The target was a DUF6508 domain-containing protein from Actinomycetes.

Target sequence: MDAIPLIAAGIELLESGYVVEWTPSRETASGTITMPYPRYDSRLLEALSSASQLVGTDFDYVSHVDEVAGLNVKEMSRANLSTFLTWVQRSERFCDGAIDGFVQDGRVLQALRRAIELGSNAGARPMS

Starting minibinder sequence: NLDKILREKLLEKVKIFIKDLKEFIKKNIKDEKLKRKLLRMVEKFDVDVKEQKTYKEAKQSLEDFMLIISQNNKLVAKFVKKWVASN

The predicted pose of the binder on its target:
């Protein structure tokens, strides 16, 4: 599957005003209180995965996060963006709602747009 | 089988780390919402690290977790830094 259409669908979702749904806290029959967790639209998750396919995955992102945490996402190099996208997606593994934080501050949308810019240029033929 | 030995030794250290980290969070984090969030993160890590089949993967799980939980709270970040220095 071509990554760019999937990234574009995620961009359209976010531009439409998508708000991440959270399940509510509830008490189980045993008295245990469950914590809220996010239910991400599959288009968002697929767009993030496709963006990483397009620009690369940084398997050493832990050592690179400090370099990208303060950068303007719109101006990230391919390497910076691969680190950022890896960090965003890996964060959710241990922290419910990490992706939502990046959605709410606008950096996921910026990252998806930047991925298309970088991925489109990588395949572009020079024009004279 | 060097990989199995290294992985088992890592998991022994991780078991103690998890125990000590949970105790630290329960004692020192006063915001109940944050406390529950941090404890849930520790529980997710406990499951994840045991699912890794190689030493390299288990070590990666630990490194990922230490970064991510440290970004969530300054006191926890300090605890993790001290643990890394001692281990």
């Amino acid at each position: 599957m071509d990554a760019i259409p999937l990234i574009a669908a995620g961009i359209e979702l976010l531009e439409s005003g998508y708000v991440v749904e959270w399940t509510p806290s509830r008490e189980t029959a045993s008295g245990t209180i469950t914590m809220p967790y996010p239910r991400y639209d599959s288009r968002l998750l697929e767009a993030l995965s496709s963006a990483s396919q397009l620009v690369g995955t940084d398997f050493d992102y832990v050592s690179h996060v400090d370099e990208v945490a303060g950068l303007n996402v719109k101006e990230m190099s391919r390497a910076n963006l691969s680190t950022f996208l890896t960090w965003v997606q890996r964060s959710e593994r241990f922290c419910d709602g990490a992706i939502d934080g990046f959605v709410q501050d606008g950096r996921v949308l910026q990252a998806l747009r930047r991925a298309i810019e970088l991925g489109s240029n990588a395949g572009a033929r020079p024009m004279s | 089988n060097l990989d199995k030995i290294l992985r088992e030794k890592l998991l022994e250290k991780v078991k103690i780390f998890i125990k000590d980290l949970k105790e630290f969070i329960k004692k020192n984090i006063k915001d109940e919402k944050l406390k529950r969030k941090l404890l849930r993160m520790v529980e997710k890590f406990d499951v994840d690290v045991k699912e890794q089949k190689t030493y390299k993967e288990a070590k990666q799980s630990l490194e990922d977790f230490m970064l991510i939980i440290s970004q969530n709270n300054k006191l926890v970040a300090k605890f993790v830094k001290k643990w890394v220095a001692s281990n």

All structures and binding outcomes here were predictions, with no experimental measurements behind them.

## Mutant 1: F45Y, D64S, Q71R

With the starting sequence as the baseline, F45Y, D64S and Q71R sharply lowered predicted affinity. In the parent, F45 packed against target F94, D64 formed a hydrogen bond to target Y61 and a salt bridge to target R90, and Q71 hydrogen-bonded to target W87. The mutant could not be placed reliably on the target. Three contact residues changed together, so none could be blamed individually.

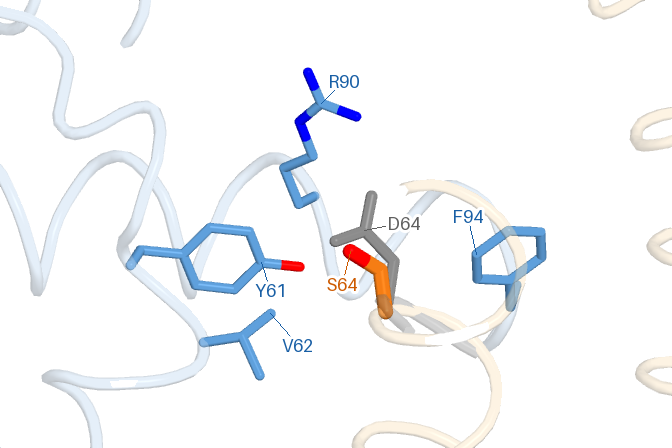
D64S, overlaid on the parent pose near target Y61, V62, R90 and F94, with the old side chain gray, the new one orange and target residues blue. Only one of the repeated predictions is pictured each time, with dashes for its possible hydrogen bonds; the text goes by what most predictions agree on, which may be fewer bonds.

## Mutant 2: L67F

With L67F, predicted binding held about steady. Like the leucine, the phenylalanine in helix 3 lay against target Y61, V62 and V65, and binder K44 added a packing contact with target D96. This hydrophobic patch apparently accepted a larger ring without rewarding it. L67 was retained.

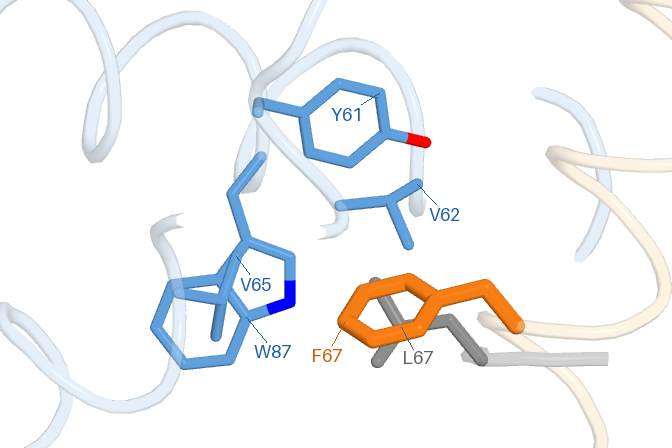
L67F beside target Y61, V62, V65 and W87.

## Mutant 3: F65H

Under F65H, predicted binding suffered badly. F65, in helix 3, had packed against target F94, whereas the histidine mutant had no dependable pose. A smaller, more polar ring was probably a poor partner for that hydrophobic side chain.

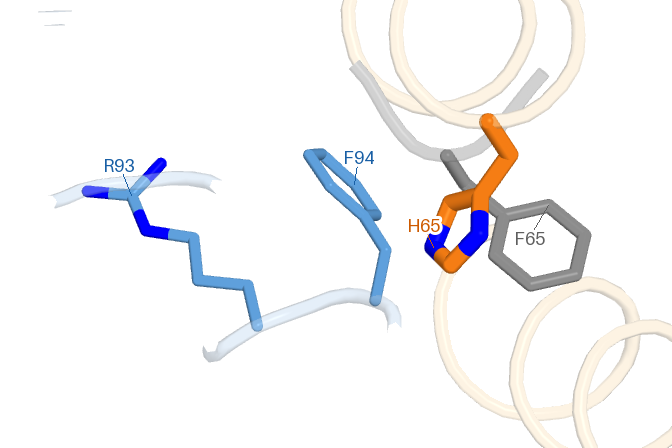
F65H beside target R93 and F94.

## Mutant 4: R36N, F45L, I68F

Once R36N, F45L and I68F were introduced, the binder was predicted to bind far more loosely. R36 had made no lasting contact, but F45 and I68 both lay against target F94, and I68 also met target S91. No convincing complex emerged. Shrinking one neighbor of F94 while enlarging another may have spoiled the fit, although the effects could not be separated.

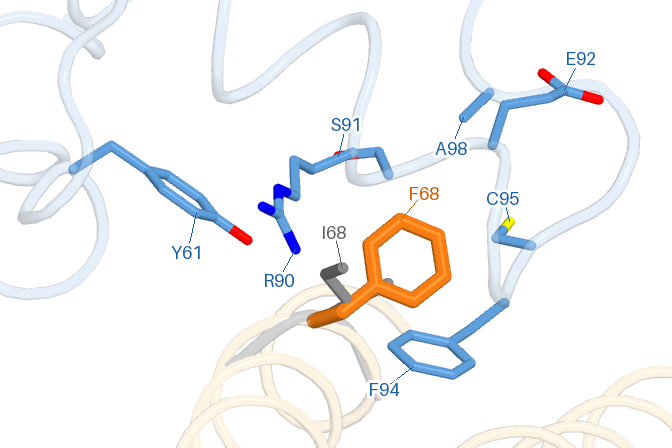
I68F, overlaid on the parent pose among target Y61, R90, S91, E92, F94 and C95.

## Mutant 5: D64K

The modelled complex with the D64K mutant was far weaker than that of the parent sequence, and its pose was uncertain. Lysine removed the carboxylate that had paired with target R90 and hydrogen-bonded to target Y61. It also brought positive charge toward the arginine, so lost attraction and new repulsion may both have contributed.

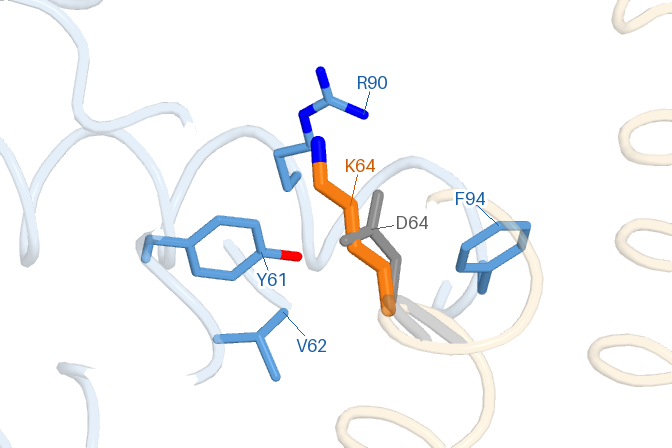
D64K, overlaid on the parent pose near target Y61, V62, R90 and F94.

## Mutant 6: E63K

In the E63K mutant, the predicted interaction was strengthened. Both glutamate and lysine at this helix 3 position only grazed target V62, though neighboring binder D64 gained packing against target F94. The charge reversal may have helped indirectly, since the lysine formed no new bond to the target. This mutant became the parent sequence.

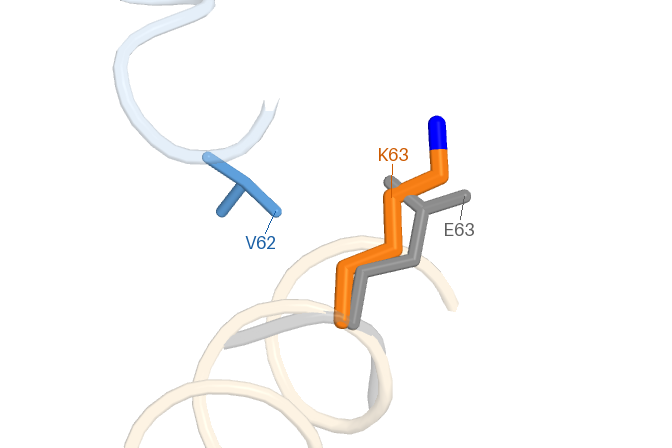
E63K beside target V62.

## Mutant 7: K37Y, D64Q, Q71I

Relative to the new parent, K37Y, D64Q and Q71I greatly lowered predicted affinity, leaving no trustworthy pose. K37 had only brushed target C95. Glutamine at 64 lacked the charge to pair with target R90, and isoleucine at 71 lacked a side chain able to hydrogen-bond to target W87. The result fitted a need for D64 but did not isolate it.

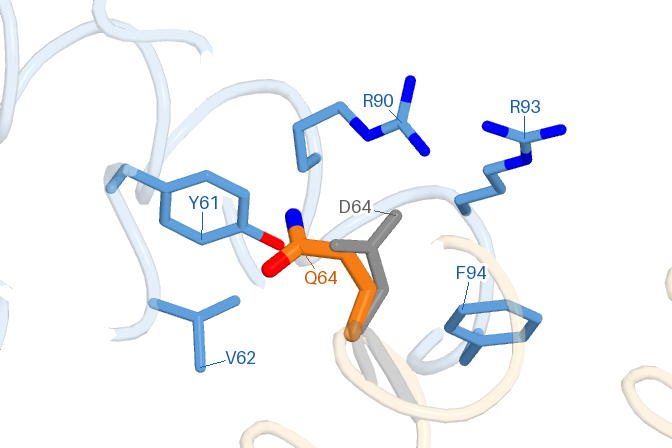
D64Q, overlaid on the parent pose near target Y61, V62, R90, R93 and F94.

## Mutant 8: F65E

With F65E, predicted binding weakened severely. A carboxylate replaced the ring that had rested on target F94, and the binder's placement became uncertain. Target R93 was nearby, but any attraction to it apparently could not make up for the lost hydrophobic packing.

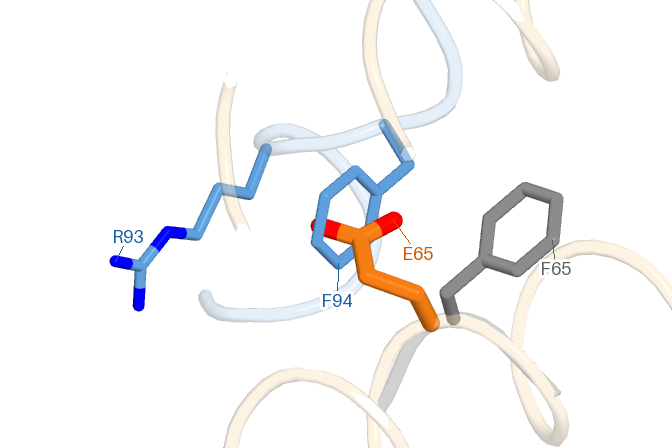
F65E, overlaid on the parent pose near target R93 and F94.

## Mutant 9: M41I

Under M41I, predicted binding suffered heavily. The helix 2 methionine had reached both target F94 and C95, while isoleucine kept only F94. The binder shifted, and its R40, D64 and L67 lost packing against target M35, F94 and V65, respectively. A shorter, β-branched side chain seemed to fit poorly where flexible methionine had been.

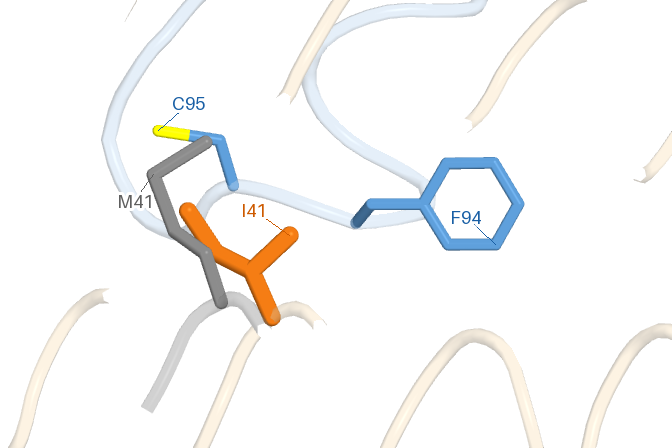
M41I beside target F94 and C95.

## Mutant 10: K74P

Once K74P was introduced, the binder was predicted to bind more tightly. Neither residue at this helix 4 position made a persistent target contact, so the contacts did not explain the gain. Proline restricts the backbone and might have steadied the beginning of that helix. K74P joined E63K in the parent sequence.

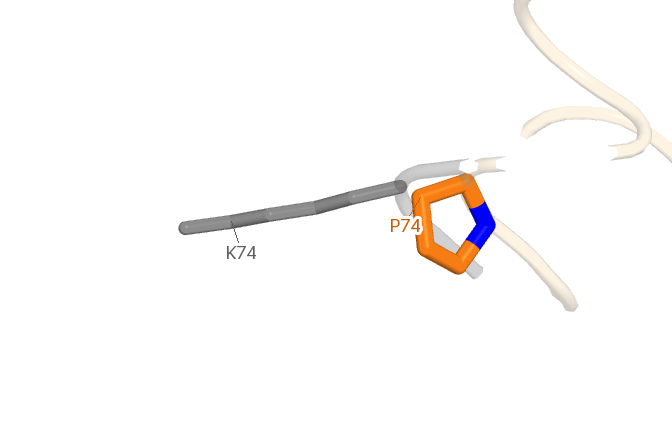
K74P, with no target residue close enough to be drawn.

## Mutant 11: F65K

The modelled complex with the F65K mutant was much weaker than that of the parent. Packing against target F94 gave way to a salt bridge with target D66, in a different pose. As with histidine and glutamate, a more polar residue appeared unable to replace the phenyl ring, even when it found a partner elsewhere.

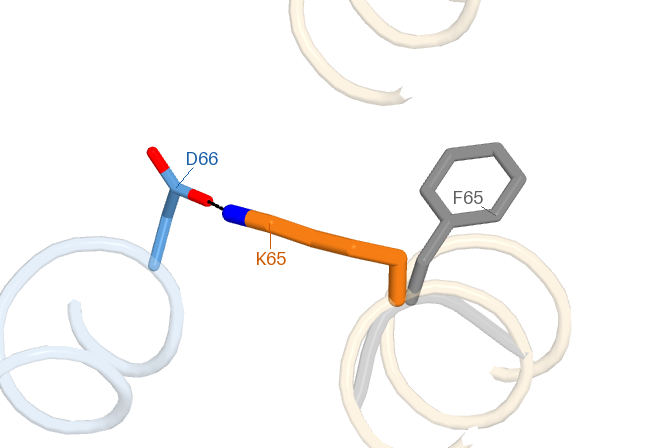
F65K beside target D66, with the parent binder overlaid on the new pose.

## Mutant 12: R36A, R40H, N72Q

In the mutant carrying R36A, R40H and N72Q, the predicted interaction was strengthened. R40, in helix 2, had formed a salt bridge with target D96 in the starting design but had no stable contact in the current parent. H40 packed against M35 in a target loop. Positions 36 and 72 only skimmed target M35 and C95, respectively, both before and after. The histidine contact was a plausible contributor, though it was not tested alone. All three mutations were carried forward.

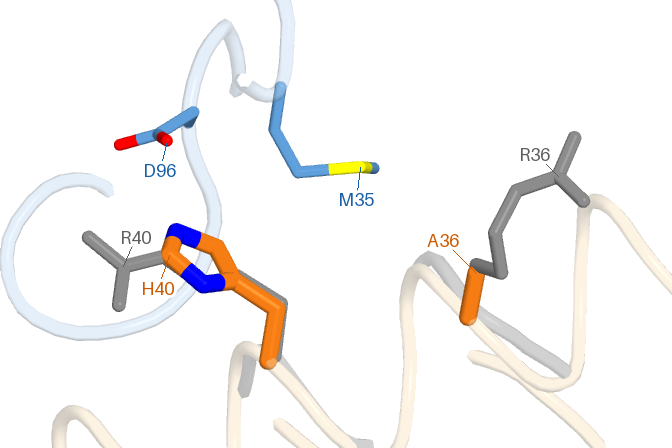
R40H and R36A near target M35 and D96.

## Mutant 13: L10V, K26R, K82N

With the updated parent as the baseline, L10V, K26R and K82N left predicted affinity about the same. These positions, in helices 1 and 4, had no consistent target contacts before or after, which probably explained the tolerance. Binder K44 lost its packing against target F94 without evident cost. The mutations were not kept.

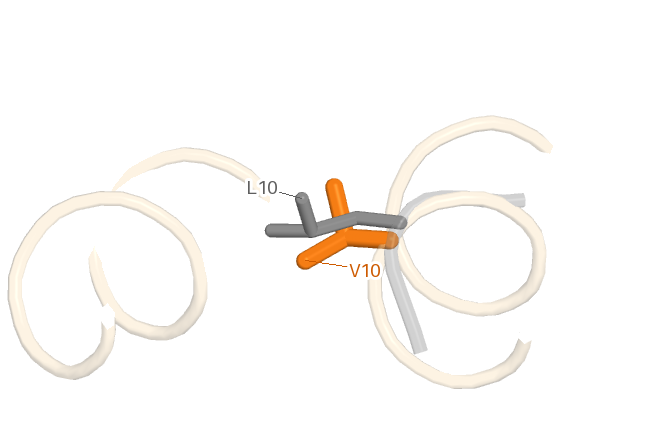
L10V, with no target residue close enough to be drawn.

## Mutant 14: M41V

With M41V, predicted binding weakened. Valine still met target F94 and C95, so the identity of the partners did not account for the loss. As with isoleucine, a short, β-branched side chain may have filled the space less well or suited the helix less than methionine.

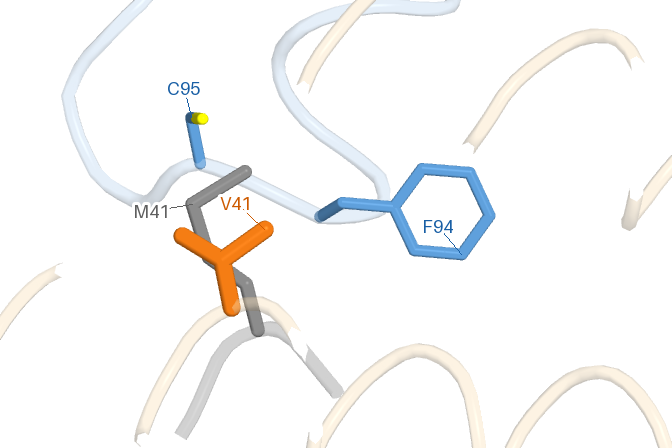
M41V beside target F94 and C95.

## Mutant 15: K63Y, F65Y, Q71S

Under K63Y, F65Y and Q71S, predicted binding suffered greatly, and no reliable pose was found. K63 had made only glancing contact with target V62. Tyrosine at 65 added a hydroxyl to a ring that had packed against target F94, and serine at 71 was probably too short to reach target W87 as glutamine had. Any of the three could have contributed.

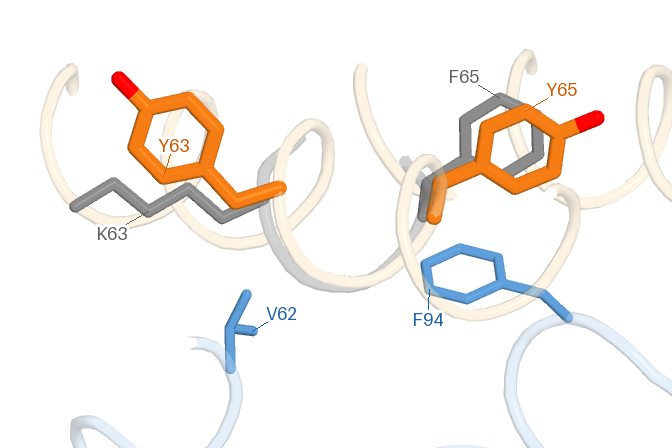
F65Y and K63Y near target V62 and F94.

## Mutant 16: I68T

Once I68T was introduced, the binder was predicted to bind much more loosely. Isoleucine, in helix 3, had packed against target S91 and F94. Threonine lost F94 and made only marginal contact with target S91 and C95. It kept the β-branch, suggesting that hydrophobic bulk was what this position needed.

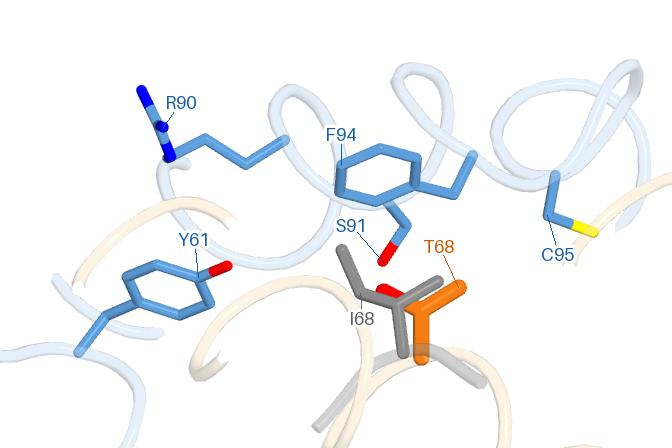
I68T among target Y61, R90, S91, F94 and C95.

## Best design and the target's preferences

The best design was mutant 12, which carried R36A, R40H, E63K, N72Q and K74P. It had a confidently modelled interface and was predicted to bind far better than the starting design.

Final sequence: NLDKILREKLLEKVKIFIKDLKEFIKKNIKDEKLKAKLLHMVEKFDVDVKEQKTYKEAKQSLKDFMLIISQQNPLVAKFVKKWVASN

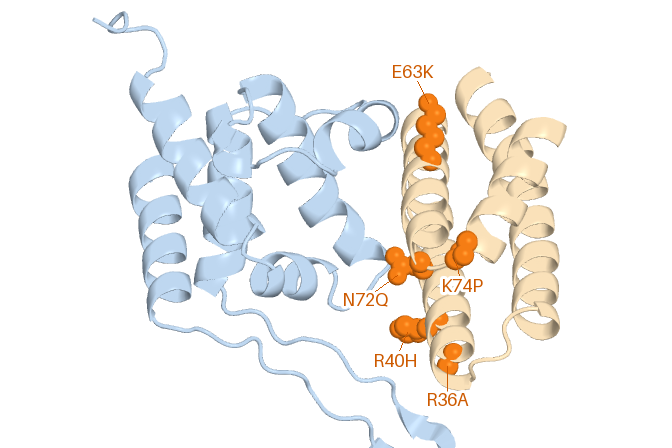
The final complex, with the target pale blue, the binder pale orange and the side chains that differ from the start as orange spheres.

The predictions favored a hydrophobic cluster around target F94, made of binder M41, F45, F65 and I68 from helices 2 and 3. Single mutations supported flexible methionine at 41, phenylalanine at 65 and a bulky nonpolar side chain at 68. Beside the cluster, leucine or phenylalanine at 67 covered target Y61, V62 and V65.

Polar contacts bordered this core. Binder D64 hydrogen-bonded to target Y61 and, in the final design, paired with target R90 and R93, so an acidic side chain was favored there. Binder D48 also paired with target R93, K44 with target D96, and Q71 hydrogen-bonded to target W87. The evidence for these was thinner, because K44 and D48 were never mutated, and Q71, like F45, changed only alongside other residues.

The predictions argued against polar or charged residues at 65, threonine at 68, β-branching at 41 and positive charge at 64. They favored preserving the core and making changes at its rim or beyond, as with K63, P74 and the combination that brought H40 against target M35.